# Fitting a nanobody to threonylcarbamoyl-AMP synthase

The surface covered by this nanobody, on threonylcarbamoyl-AMP synthase from Gammaproteobacteria, was mostly helical, with a few loop residues alongside. It mixed aliphatic side chains with serines, amides and acidic groups.

Target sequence: MGNLELNTAIDFLNQGKLVAYPTEAVWGIGCDPFNQSAVRKILAIKQRPAKKGLILVAADISQISDLVSSLTLAQLELLNSTWPGPTTWLIPDERDLYPAWVKGEHASIAIRVSAHPLIQSLCERFGRPIVSTSANASGQTEIRSQSMVEQQFADNIDYILPGHIGEQRSPSQIRDLISGDILR

Starting nanobody: EVQLVESGGGVVQPGGSLRLSCAASGFTFSKSAMSWVRQAPGKGPEWVSSISSRRDFTLYADSVKGRFTISRDNSKNTLYLQMNSLRPEDTALYYCARDPKNRLIPLNLEDALHSSQGTLVTVSS

All structures and changes in binding described here came from computation, not measurement. Each variant was made from the parent sequence, meaning the best design up to that point, and compared with it. Residues are numbered sequentially along each chain, not by an antibody scheme.

## Target Glu124 and the patch around Val68

K31N shortened binder Lys31, which rested against target Glu124. Owing to this mutation, the modelled complex weakened sharply. No reliable binding arrangement emerged. Asparagine may have been too short to stand in for lysine, although there were no contacts to confirm this.

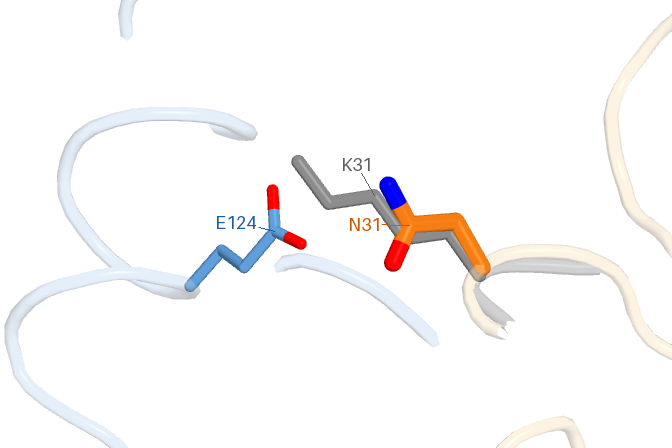
K31N near target Glu124, overlaid on the parent's pose, with the old side chain gray, the new one orange and the target's residues blue. The close-ups each come from a single predicted structure, whose polar contacts are dashed; the text counts only contacts that most of the models share.

F57L replaced binder Phe57, whose ring lay against target Ser65, Val68 and Ser69. The nanobody was now predicted to bind more readily, and this variant became the parent sequence. Leu57 kept those partners and added target Ile61. Binder Arg54 and Asp56 settled against target Ser62 and Ser65, respectively, while binder Arg103 lost its packing with target Asn80, as did binder Leu104 with target Ile61. A smaller, branched side chain probably let this loop seat more closely.

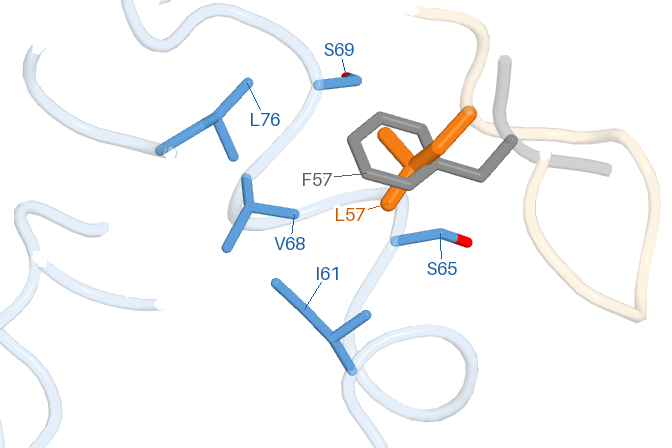
F57L beside target Ile61, Ser65, Val68, Ser69 and Leu76.

L57N put an amide in place of binder Leu57, which touched target Ile61, Ser65, Val68 and Ser69. The variant's computed affinity appeared far lower than the parent's. It could not be placed on the target with confidence. Asparagine is close to leucine in size, so polarity beside the target's isoleucine and valine was the likely problem.

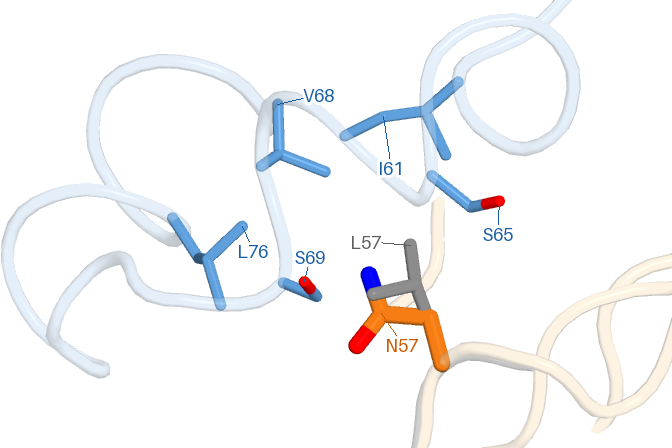
L57N overlaid on the parent's pose, with target Ile61, Ser65, Val68, Ser69 and Leu76.

## The target's Asn80 and Pro84 region

L104R changed binder Leu104, whose backbone formed a hydrogen bond with target Asn80. In predicted binding, the advantage went to the parent by a wide margin. The variant had no well-defined position on the target. Arginine can make the same backbone bond, which suggests that its charge or length was poorly accommodated.

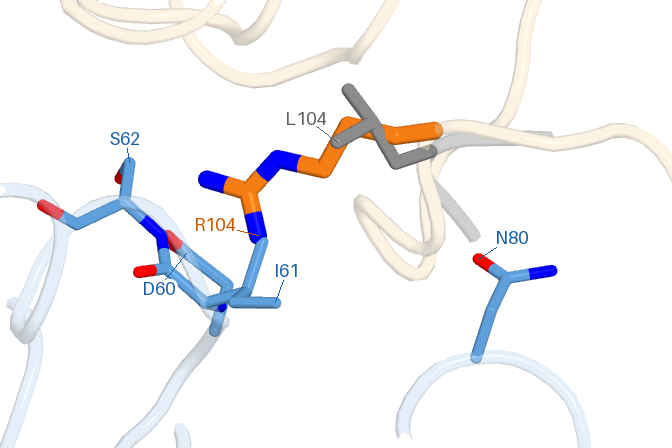
L104R overlaid on the parent's pose, with target Asp60, Ile61, Ser62 and Asn80.

K101Y introduced a ring at binder Lys101, which leaned on target Pro84. Next to the parent, this variant was expected to bind much worse. No dependable complex was obtained. Aromatic rings often pair well with proline, but this site may have needed lysine's flexibility or charge.

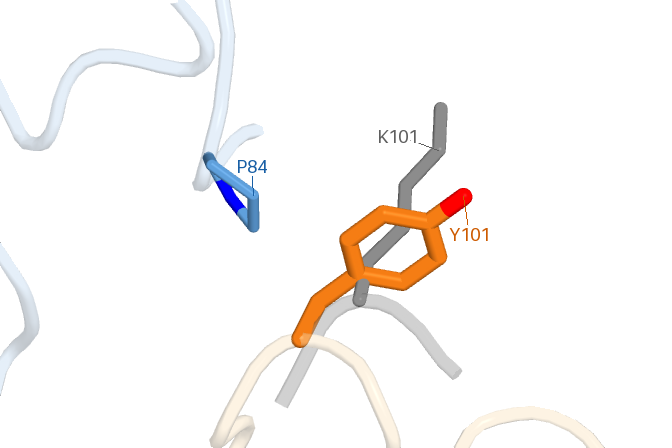
K101Y beside target Pro84.

## Around target Glu124, Ser62 and Asn80

K31Y replaced binder Lys31, which in the current parent both packed against target Glu124 and formed a salt bridge with it. With this mutation, the modelled complex held about as well as before, and the parent was kept. Tyr31 only grazed Glu124. Binder Arg103 and Leu104 regained their packing with target Asn80 and Ile61, respectively, while binder Leu57 lost its packing with target Ser65. The salt bridge therefore seemed dispensable, perhaps because tyrosine supplied bulk that asparagine had lacked.

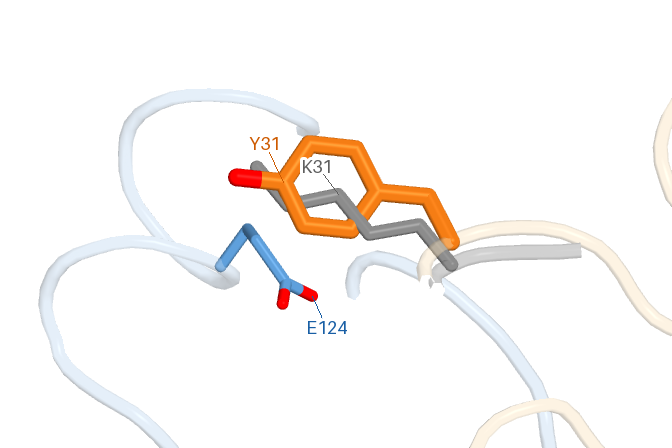
K31Y beside target Glu124.

S53Q lengthened binder Ser53, which only brushed target Ser62. The nanobody was predicted to bind much as before, so the mutation was not carried forward. Gln53 made only glancing contact with target Asp60 and Ser62. Binder Arg103 gained packing with target Asn80 and a hydrogen bond to its backbone, while binder Arg54 stopped packing against target Ser62. The extra length apparently found little to hold.

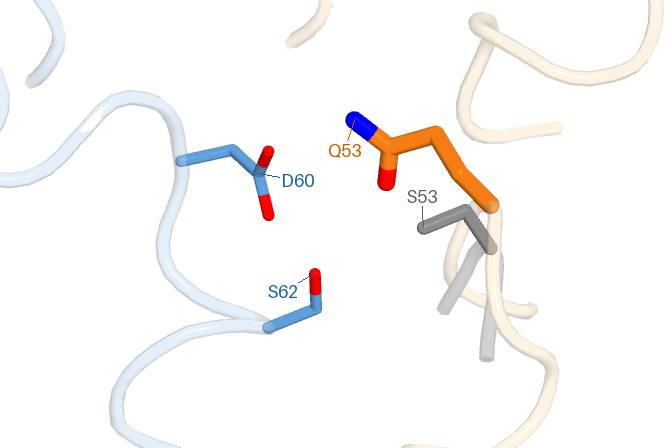
S53Q near target Asp60 and Ser62.

S53G removed the side chain of binder Ser53, with its faint touch on target Ser62. Computed affinity seemed about equal to that of the parent, which stayed in place. Gly53 had no consistent target contact, and binder Arg54 again lost its packing with Ser62. Since both a longer side chain and none were tolerated, this position probably contributed little.

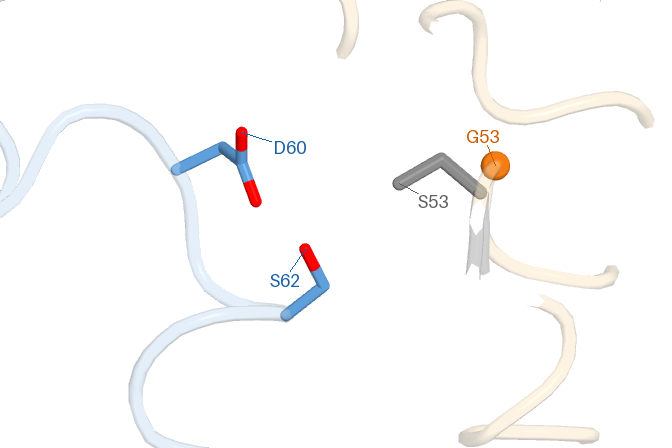
S53G near target Asp60 and Ser62.

L107S altered binder Leu107, which had rested on target Ser81 in the starting design but now just skimmed target Asn80. Between variant and parent, predicted binding strongly favored the parent. The variant found no convincing placement, a result that so slight a contact does not explain. Leucine may have supported the shape of its own loop.

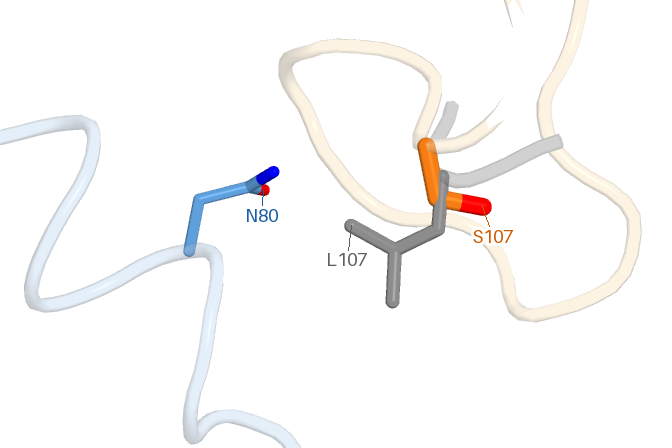
L107S near target Asn80.

## The helical surface from target Ile61 to Leu76

D56N neutralized binder Asp56, which lay against target Ser65 and formed a hydrogen bond with it. Next to the parent, the variant was predicted to bind far better, and it became the new parent sequence, carrying F57L/D56N. Asn56 kept both interactions and added a hydrogen bond to the backbone of target Ser62. Binder Leu104 regained target Ile61, while binder Arg54 lost its packing with Ser62. An amide can donate a hydrogen bond to a backbone carbonyl, which a charged carboxylate cannot, and this plausibly explains the gain.

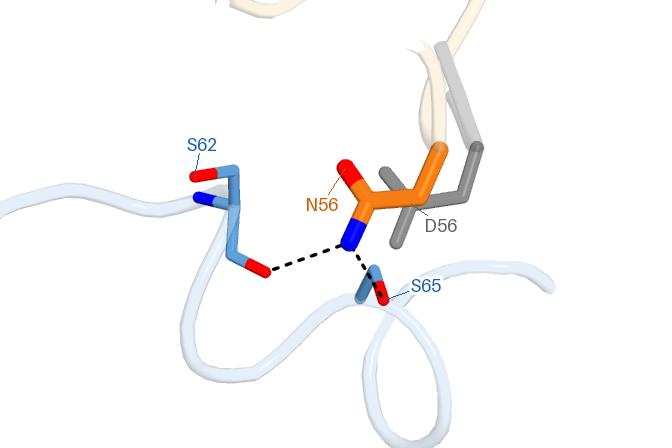
D56N beside target Ser62 and Ser65.

L59N placed a polar group at binder Leu59, which sat against target Leu76. Owing to this change, the modelled complex became much weaker. Asn59 still touched Leu76, and binder Arg54 returned to target Ser62, but binder Leu104 and Ile105 lost their packing with target Ile61 and Asn80, respectively. An amide probably made a poor partner for leucine, so keeping a contact need not preserve its value.

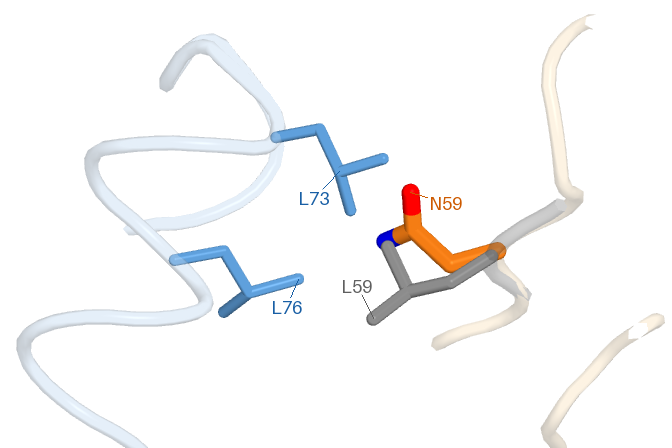
L59N beside target Leu73 and Leu76.

N56L exchanged binder Asn56, hydrogen-bonded to target Ser65 and the Ser62 backbone, for a hydrocarbon of similar size. The nanobody was now expected to bind far less readily. Leu56 made no lasting contact with the target, presumably because its side chain could form neither hydrogen bond.

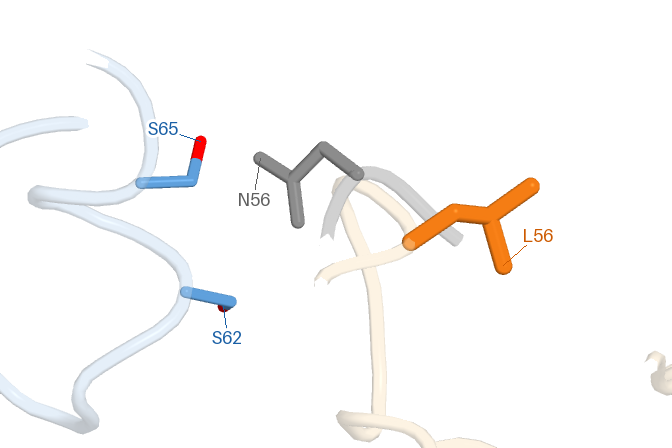
N56L near target Ser62 and Ser65.

L57N was then made in the parent carrying Asn56, where binder Leu57 still met target Ile61, Ser65, Val68 and Ser69. The variant's predicted affinity came out far below the parent's. As before, no trustworthy arrangement emerged. The added hydrogen bond next door apparently could not make up for the loss of nonpolar packing.

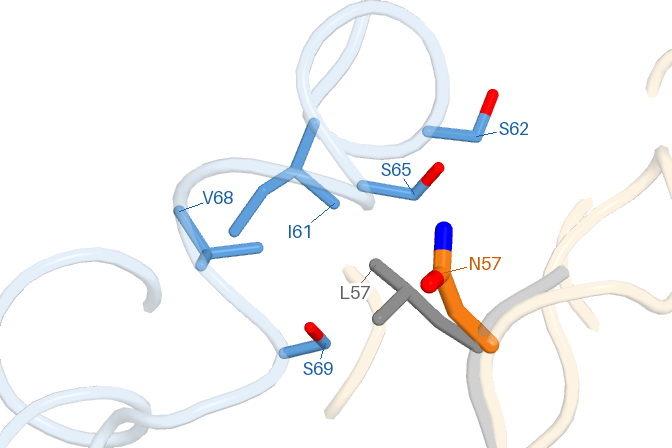
L57N overlaid on the parent's pose, with target Ile61, Ser62, Ser65, Val68 and Ser69.

N56M put a longer, flexible side chain at binder Asn56, whose amide linked target Ser65 and the Ser62 backbone. In computed binding, the parent held a large advantage. Met56 found no stable target partner, and neighboring Leu57 lost its packing with target Val68. Together with the leucine and aspartate results, this suggested a need for a side chain that could donate a hydrogen bond.

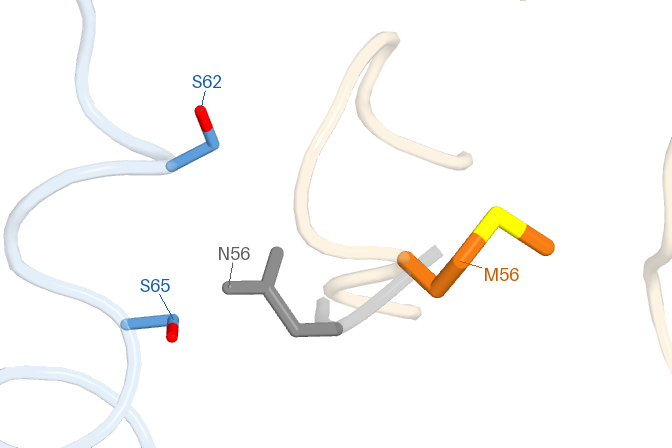
N56M near target Ser62 and Ser65.

L57F restored the original ring at binder Leu57, amid target Ile61, Ser65, Val68 and Ser69. Next to the parent, this variant was predicted to bind far worse. Phe57 touched Ile61, Ser65 and Val68 and reached target Leu76 instead of Ser69, while binder Asn56 stopped packing against Ser65. The ring found partners of its own, but its bulk probably disturbed its neighbor's fit.

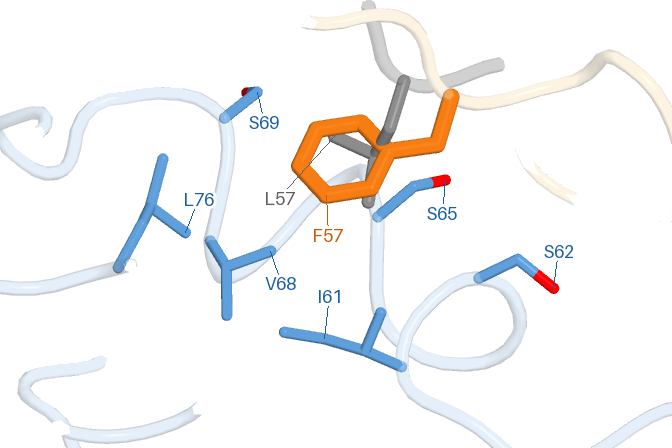
L57F among target Ile61, Ser62, Ser65, Val68, Ser69 and Leu76.

## The whole interface

The best design overall carried F57L/D56N. It had a confidently modelled interface and was predicted to bind far better than the starting nanobody.

Final sequence: EVQLVESGGGVVQPGGSLRLSCAASGFTFSKSAMSWVRQAPGKGPEWVSSISSRRNLTLYADSVKGRFTISRDNSKNTLYLQMNSLRPEDTALYYCARDPKNRLIPLNLEDALHSSQGTLVTVSS

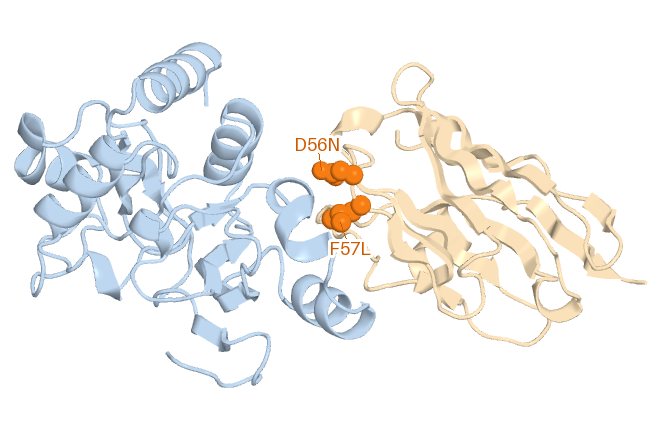
The final complex, with the target pale blue, the binder pale orange and the side chains changed by F57L/D56N as orange spheres.

The predictions favored two different chemistries side by side. Binder position 56 did best with a neutral amide bonding to target Ser65 and the Ser62 backbone. Position 57 did best with a branched, nonpolar side chain against target Ile61, Ser65, Val68 and Ser69.

They also favored keeping binder Leu59 on target Leu76, binder Lys101 on target Pro84, binder Leu104 on target Ile61, and binder Leu107, although only one replacement was tried for each. Binder position 31 accepted lysine or tyrosine, and position 53 tolerated both glutamine and glycine.

Other contacts in the final model were never tested by mutation. Binder Trp47 lay on target Leu73, and binder Arg54 formed a salt bridge with target Asp60 and a hydrogen bond with target Ser62. Binder Arg103 bonded to the backbone of target Trp83, and the backbone of binder Ile105 joined that of Leu104 in bonding to target Asn80.

By these predictions, a binder for this surface should avoid aspartate or nonpolar side chains at 56, a phenyl ring at 57, small polar replacements for the leucines at 57, 59 and 107, asparagine at 31, tyrosine at 101 and arginine at 104.